# Tuning a minibinder along the strands of CcmA

The starting design is a 91-residue minibinder that lies against the bacterial cell shape determination protein CcmA, holding it mainly through two β-strands.

Target sequence: MFGNQNKEEKTEQPVNGGNTVNILGEGTSIEGDVKTDSDIRIDGNIKGTIDSQAKIVVGKSGKIEGDISCINADISGTITGELRVQEMLFLKSSAVIEGDITAIKLVVEAGAQFNGNCQMGTKEVRQSNESGSGKKEKQQGNASLKKEAS

Starting binder sequence: SGKYEQEFDIEVVDKDTGRSTNVEIEVEVEDDEFEYEVEWDENEDDELELEFELEKDKNGRKKLVIDMVLTMDGKKAKMKFHPYYEEDDDN

The predicted pose of the binder on its target:
């Protein structure tokens, strides 16, 4: 790092790279498919498919009709269609979703609205002897559901 | 058996206060009747409303409509879930 003192400097050309975040700004409309390996923020309108191998953020002005797939999502805008999130889906207070969601973890800010089907994230890929589904505390006096073997 | 069961586990947060509460809803449907159990971090300042209704969609599929409204610090989180619970009732 400091050995860079050599001023082997490549020119002072402004760095073009670094952590590039894809942004579809307000006023942008796309009909079609968007695919990226990186995070993407959407403040415009999309009709079609969005596939990110990272995080999708939909701003308050963002509107999407169609299918969305990603690892994690933060939603503040409007989505109609399917939203498949591999890990965490966070619905911010202005979010409005109509359609189907899939996520392992669902966090909702007060103010958010959802109407549709929801598949909560247990893939039952694991069925060990442990009754580790659900949380434990509630104990509503009936533990038969923990057995899972039913 | 023709019993349907599902659990929902939802964390609701208020960004202004940083408070969060967890709502767990378990539902069972058998013979066109349902039972439910809900557990949440009750707080006298918050209000949870739950309504359940058995419906059929346009294709005759049976679903349980769960309408949840959690009021936290004057703001509402509204979640409406429609799990399908049997494609055909043999009982």
């Amino acid at each position: 790092m400091f050995g860079n003192q050599n001023k082997e400097e490549k020119t002072e050309q402004p760095v073009n790279g670094g952590n590039t975040v894809n942004i579809l700004g307000e006023g942008t409309s796309i009909e079609g498919d968007v695919k990226t390996d990186s995070d993407i923020r959407i403040d415009g309108n999309i009709k079609g498919t969005i596939d990110s191998q990272a995080k999708i953020v939909v701003g308050k002005s963002g509107k999407i009709e169609g299918d969305i797939s990603c690892i994690n999502a933060d939603i503040s805008g409007t989505i109609t269609g399917e939203l498949r999130v591999q890990e965490m889906l966070f619905l911010k207070s202005s979010a409005v979703i109509e359609g189907d969601i899939t996520a392992i973890k669902l966090v909702v800010e007060a103010g958010a609205q959802f109407n549709g089907n929801c598949q909560m994230g247990t893939k039952e890929v694991r069925q060990s002897n442990e009754s580790g589904s659900g949380k434990k505390e509630k104990q509503q006096g009936n533990a038969s559901l923990k057995k899972e073997a039913s | 058996s023709g019993k349907y069961e599902q659990e929902f586990d939802i964390e609701v947060v208020d960004k202004d206060t940083g408070r969060s509460t967890n709502v767990e809803i378990e539902v069972e449907v058998e013979d066109d009747e349902f039972e439910y159990e809900v557990e949440w971090d009750e707080n006298e300042d918050d209000e949870l409303e739950l309504e359940f209704e058995l419906e059929k969609d346009k294709n005759g599929r049976k679903k349980l409509v769960i309408d949840m409204v959690l009021t936290m610090d004057g703001k509402k989180a509204k979640m409406k879930f429609h799990p399908y619970y049997e494609e055909d009732d043999d009982n």

On the binder's first strand, E11 and V13 pair their backbones with target L106, V108 and A110. On its sixth strand, K76, K78, K80 and H82 do the same with the target stretch from G111 to G116. Binder F8, I10, M79 and F81 add a hydrophobic layer against target L91, L106, V108, F114, C118 and M120.

All structures and binding effects here are computed, and only experiments could confirm them. Each mutant is built on and compared with the template, meaning the best design so far. Mutations always refer to binder residues.

## E39L

E39, on the binder's third strand, has no lasting contact with CcmA. With leucine there, the design is expected to bind about as well as the template, which stays in place. The binder settles somewhat differently, but L39 finds no partner either, so the added hydrophobic surface apparently goes unused.

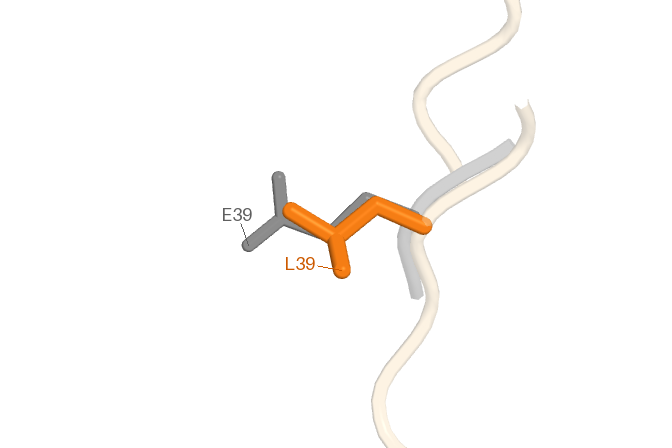
E39L is shown with the old binder laid onto the new pose, the old side chain gray and the new one orange; target residues would be blue, but none is near enough to draw. Dashes in these pictures mark polar contacts in a single prediction; the text follows the consensus of the predictions, so the two can differ.

## E5Q + E39S

This mutant removes two negative charges, on the first and third strands, from residues that do not consistently reach the target. It is expected to be a comparable binder and is not kept. In the shifted complex, Q5 remains free and S39 only grazes target Q127, which suggests that neither charge matters much.

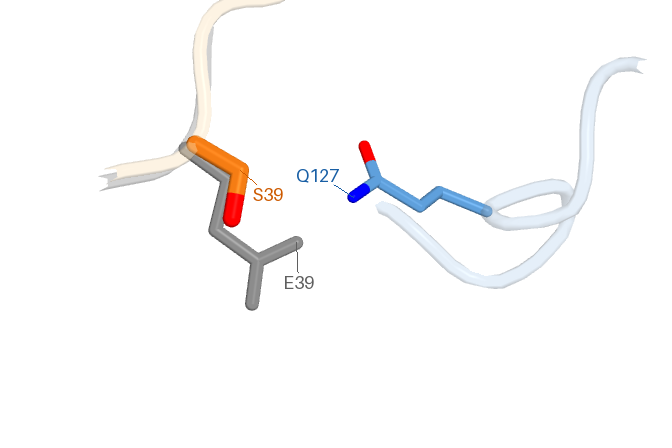
E39S is shown near target Q127, with the old binder laid onto the new pose.

## E39V

The same unengaged glutamate now becomes valine, a β-branched residue that generally suits strands. Predicted binding is essentially unchanged, as is the template. V39 forms no persistent contact, and although the binder moves and its Q6 gains a hydrogen bond to the backbone of target C118, no net benefit follows.

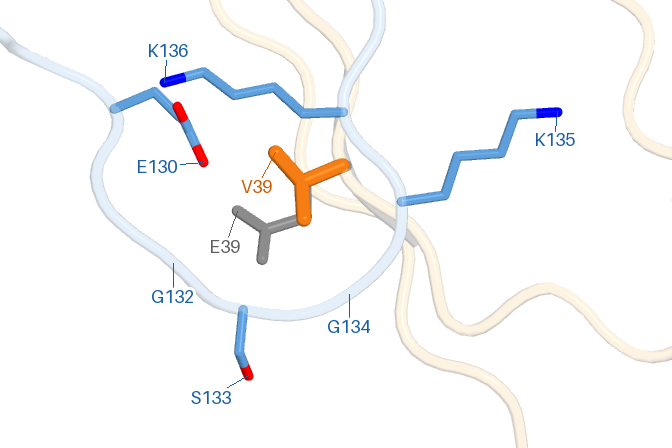
E39V is shown with target E130 and G132 through K136, the old binder laid onto the new pose.

## F81W

F81, on the sixth strand, rests against target F114 and C118. The tryptophan mutant is expected to be a weaker binder and is dropped. W81 keeps both partners, but neighboring binder K80 loses its contact with target N115, while binder Y36 picks up target L145. The larger indole may be crowding a site that phenylalanine already fills well.

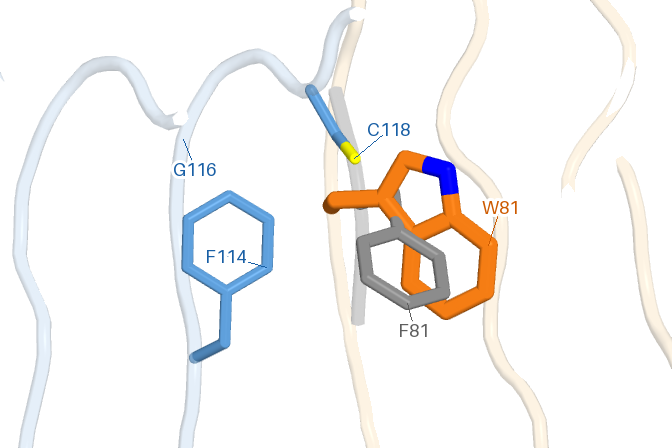
F81W is shown with target F114, G116 and C118, the old binder laid onto the new pose.

## P83N

P83 lies toward the end of the sixth strand, where it just brushes target N117. With asparagine, the design is expected to be a much stronger binder, and it becomes the template.

N83 forms a hydrogen bond to the backbone of target C118, and binder H82 gains a backbone hydrogen bond to target N117. Proline has no amide hydrogen and restricts the chain's geometry, so it probably interrupted the pairing here. Asparagine lifts that restriction and brings a polar side chain, apparently letting the strands stay together farther along.

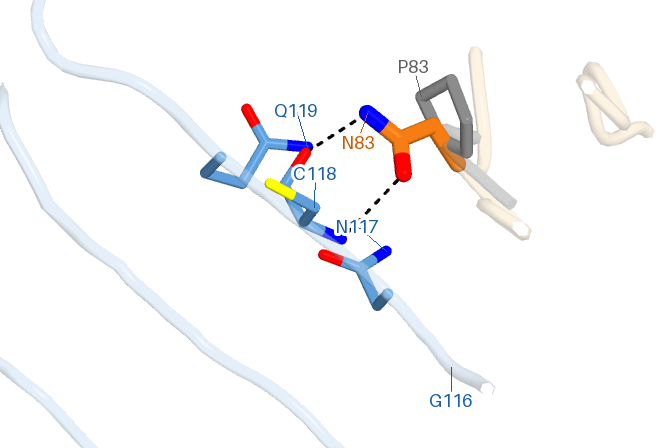
P83N is shown with target G116, N117, C118 and Q119, the old binder laid onto the new pose.

## A77V

A77, earlier on the sixth strand, lightly touches the target's turn from V108 to A112. Valine is expected to give a weaker binder, so alanine stays. V77 presses against target V108 and A110, and the binder changes position. More contact need not mean a better fit: the branched side chain may be wedging apart backbones that need to lie close.

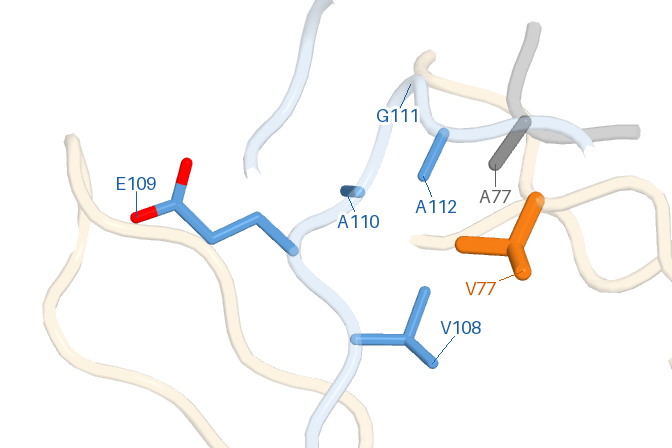
A77V is shown beside target residues V108 through A112.

## E5W + V13Y

Both mutations put aromatic rings on the first strand. In the current template, E5 skims target E124, V125 and R126, while V13 pairs its backbone with target V108 and A110. The mutant is expected to be a weaker binder and is set aside.

In the altered pose, W5 has no stable partner, whereas Y13 retains the pairing and leans on target E109. These contacts do not explain the decline, and neither mutation can be singled out.

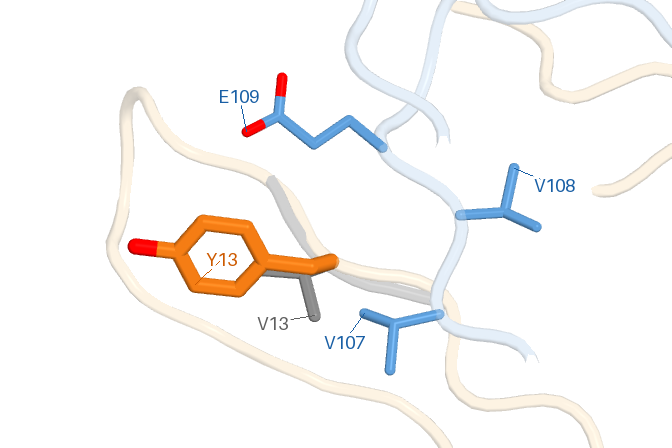
V13Y is shown with target V107, V108 and E109, the old binder laid onto the new pose.

## I10L + E49D

I10, on the first strand, sits against target L106, and E49, on the fourth, only just reaches target K146. This conservative pair is expected to leave binding much as it was, and it is not adopted. L10 keeps the L106 contact, the shorter D49 loses touch with the target, and a change in pose brings binder M79 against target L91. Either aliphatic side chain seems adequate at position 10.

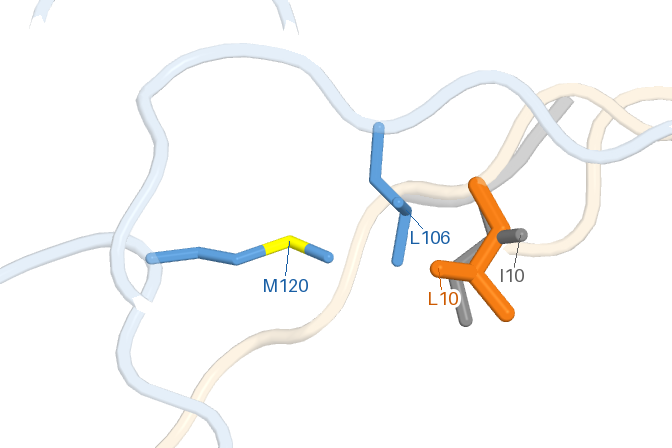
I10L is shown with target L106 and M120, the old binder laid onto the new pose.

## E35K

This mutation reverses the charge of a third-strand residue that has no regular partner on CcmA. The result is expected to be neither a stronger nor a weaker binder, so the template stands. The pose changes, but K35 is just as unengaged, which probably explains why its charge makes so little difference.

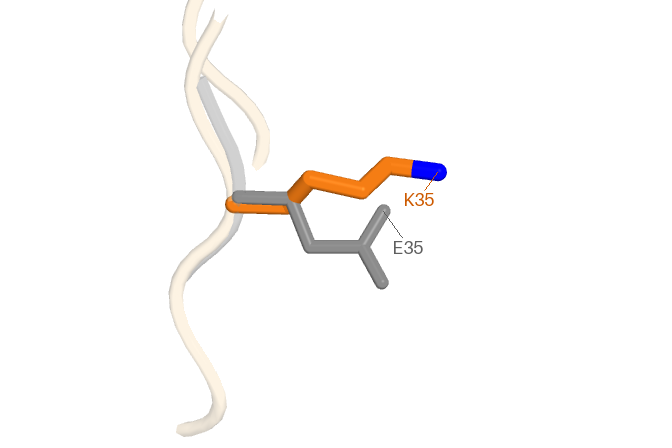
E35K is shown with the old binder laid onto the new pose and no target residue close enough to draw.

## F8M

The ring of F8, on the first strand, lies against target C118 and M120. Methionine is expected to make a much weaker binder and is rejected. M8 keeps M120 but loses C118, and the binder shifts, with its F81 now meeting target L106. A flexible, narrow side chain probably cannot cover this patch as the broad, rigid ring does.

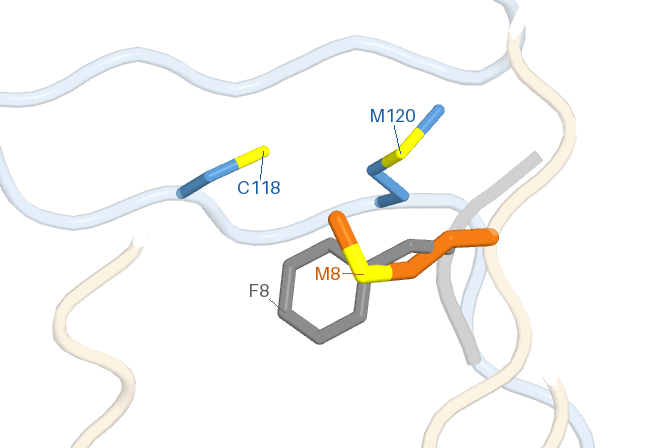
F8M is shown with target C118 and M120.

## H82R

H82, on the sixth strand, hydrogen-bonds to target N115, pairs with and rests against G116, and makes a backbone hydrogen bond to N117. The arginine mutant is expected to be a stronger binder and takes over as the template.

R82 preserves the N115 bond and the G116 pairing, though not the other contacts, and binder L50 now meets target L145. Arginine's reach and flexibility might allow better hydrogen-bond geometry with N115, but the contacts alone do not account for the gain.

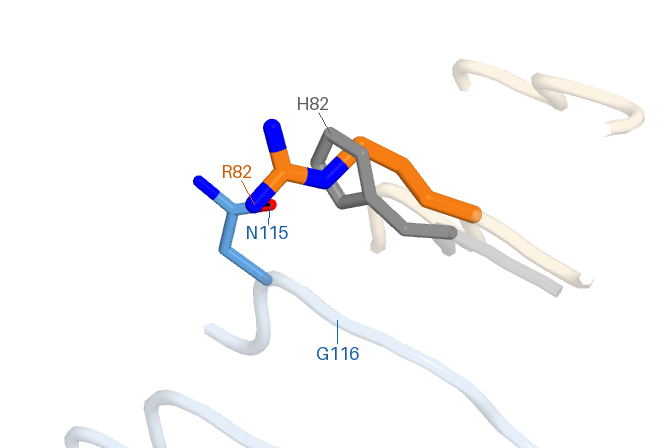
H82R is shown with target N115 and G116.

## M79A + N83I

Both positions are on the sixth strand. M79 nestles among target L91, V108 and F114, while N83 lies against target N117 and hydrogen-bonds to the C118 backbone. The double mutant is expected to be a far weaker binder and is discarded.

No reliable bound arrangement emerges, so new contacts cannot be described. Alanine could leave a hydrophobic cavity, and isoleucine lacks asparagine's polar side chain. Either or both could be responsible.

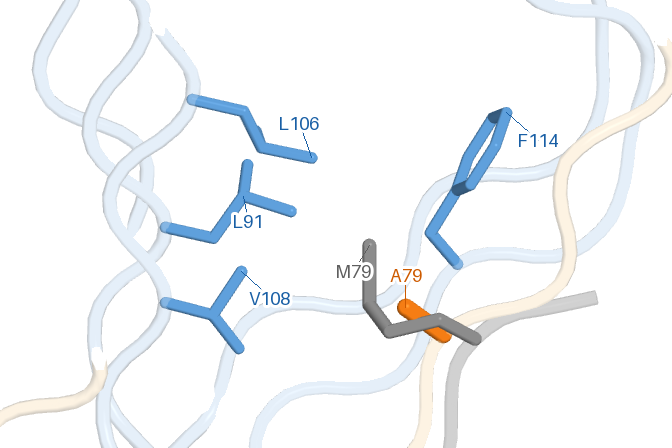
M79A is shown with target L91, L106, V108 and F114.

## F8Y + K78W

F8 covers target C118 and M120, and K78, on the sixth strand, pairs its backbone with target A112 and F114. A much weaker binder is expected from this combination, which is not carried forward.

Y8 and W78 keep all of those partners, so the contacts leave the loss unexplained. The tyrosine hydroxyl may sit poorly on a nonpolar patch, or tryptophan may be too bulky beside the paired strand, but the two effects cannot be separated.

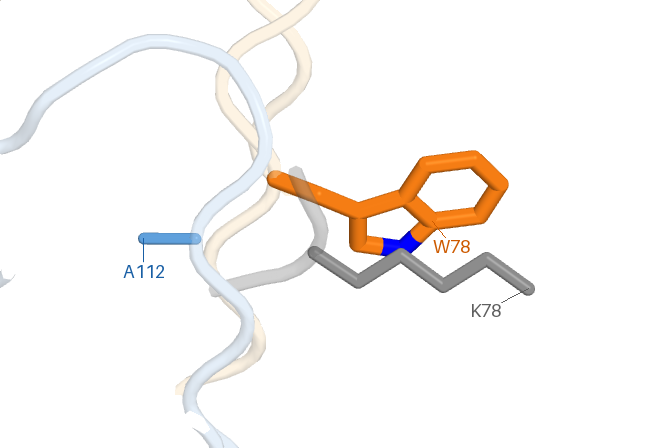
K78W is shown next to target A112.

## R82Y

R82 hydrogen-bonds to target N115 and pairs its backbone with target G116. With tyrosine, the design is expected to be a much weaker binder, so arginine remains.

Y82 keeps the pairing and lies against N115 and G116, but the hydrogen bond to N115 is gone. As the binder repositions, its V38 leaves target L145 and its E47 loses a salt bridge to target K146. Histidine and arginine both make the N115 bond, which suggests that this position needs a polar interaction that ring contact cannot replace.

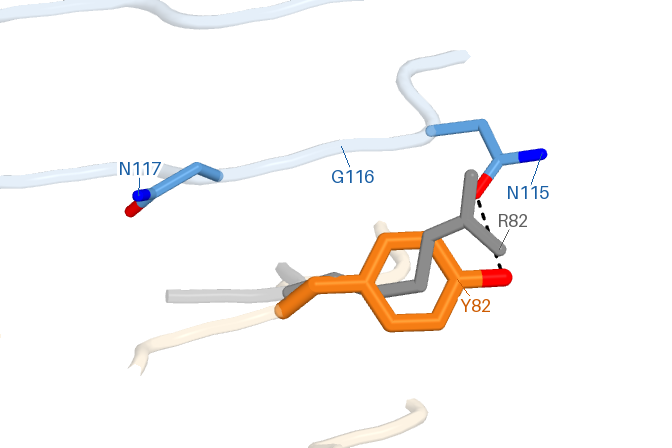
R82Y is shown with target N115, G116 and N117.

## V13R + K15P

V13 touches target V107 and pairs with V108 and A110. In the following loop, K15 hydrogen-bonds to target S93 and lies against E109. Together, the mutations are expected to yield a stronger binder, and this mutant becomes the template.

R13 keeps the backbone pairing without the V107 contact, and P15 rests against S93 and E109. The binder shifts, giving up its V38 and L50 contacts with target L145 and its E47 salt bridge to target K146, so these appear dispensable. Proline may stiffen the loop, and arginine may complement the nearby acidic E109, although no salt bridge appears. The credit belongs to the pair.

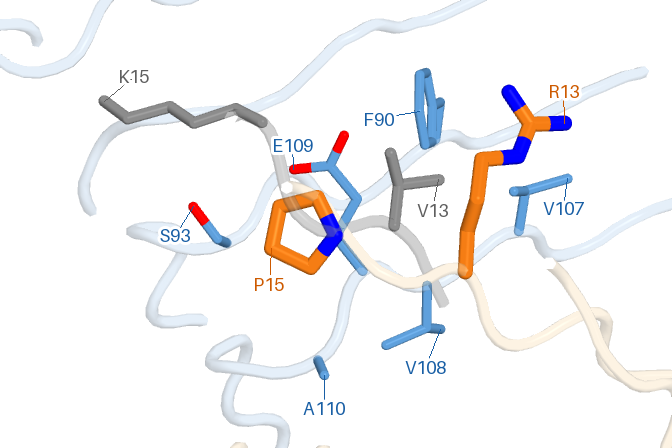
V13R and K15P are shown with target F90, S93 and V107 through A110.

## E39S + A77V

In this template, E39 makes glancing contact with target K135, and A77 still skims the turn from V108 to A112. The mutant is expected to be a weaker binder, and the template is retained.

S39 only grazes K135, while V77 again presses on target V108 and A110, and binder P15 loses target S93. Valine is the likelier cause, since it lowered predicted binding on its own and earlier changes at position 39 made little difference.

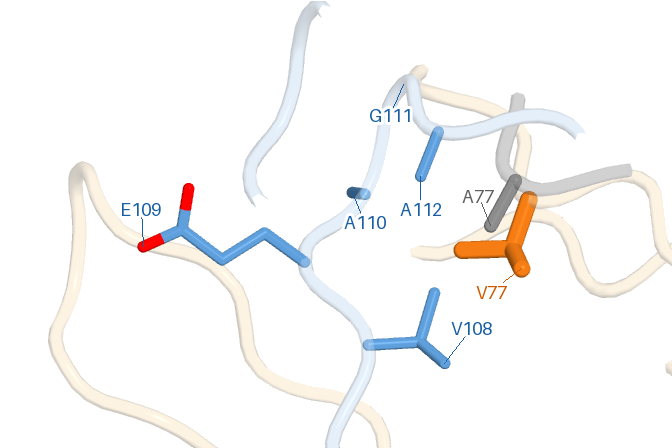
A77V is shown against the target segment from V108 to A112.

## The final design

The best design carries V13R + K15P + H82R + P83N. It is expected to be a much stronger binder than the starting design, and its interface is modelled with confidence.

Final binder sequence: SGKYEQEFDIEVRDPDTGRSTNVEIEVEVEDDEFEYEVEWDENEDDELELEFELEKDKNGRKKLVIDMVLTMDGKKAKMKFRNYYEEDDDN

Both strand pairings persist, and binder E11 forms a salt bridge with target K105. At the periphery, binder Y36 meets target L145, and binder W40 and E42 meet target A149. Binder E47 and E49 lie near the like charge of target E148.

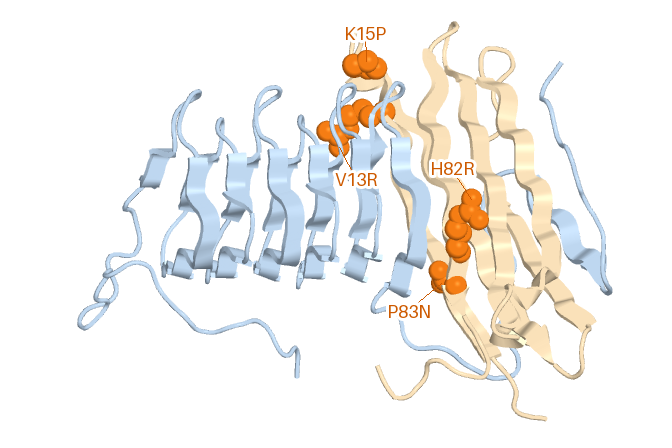
The whole final complex is shown with the target pale blue, the binder pale orange and the side chains that differ from the start as orange spheres.

## What CcmA wants from a binder

The predictions favor backbone pairing along two target stretches: binder positions 11 and 13 against L106 to A110, and positions 76, 78, 80 and 82 against G111 to G116. At the end of the latter strand they favor polar side chains, with arginine at binder 82 bonding to target N115 and asparagine at 83 reaching the C118 backbone. Arginine at 13 and proline at 15 are favored as a pair.

The hydrophobic layer appears to need a close fit: phenylalanine at binder 8 and 81, isoleucine or leucine at 10, and a small alanine at 77. Methionine at 79 is worth keeping for its contacts, though it was never changed alone. The changes tried at 35 and 39 offer no predicted gain.

The predictions argue against proline at binder 83, tyrosine at 82, tryptophan at 81, valine at 77 and methionine at 8, and against the combinations M79A + N83I, F8Y + K78W and E5W + V13Y. Overall, they favor completing the strand pairing over adding bulk.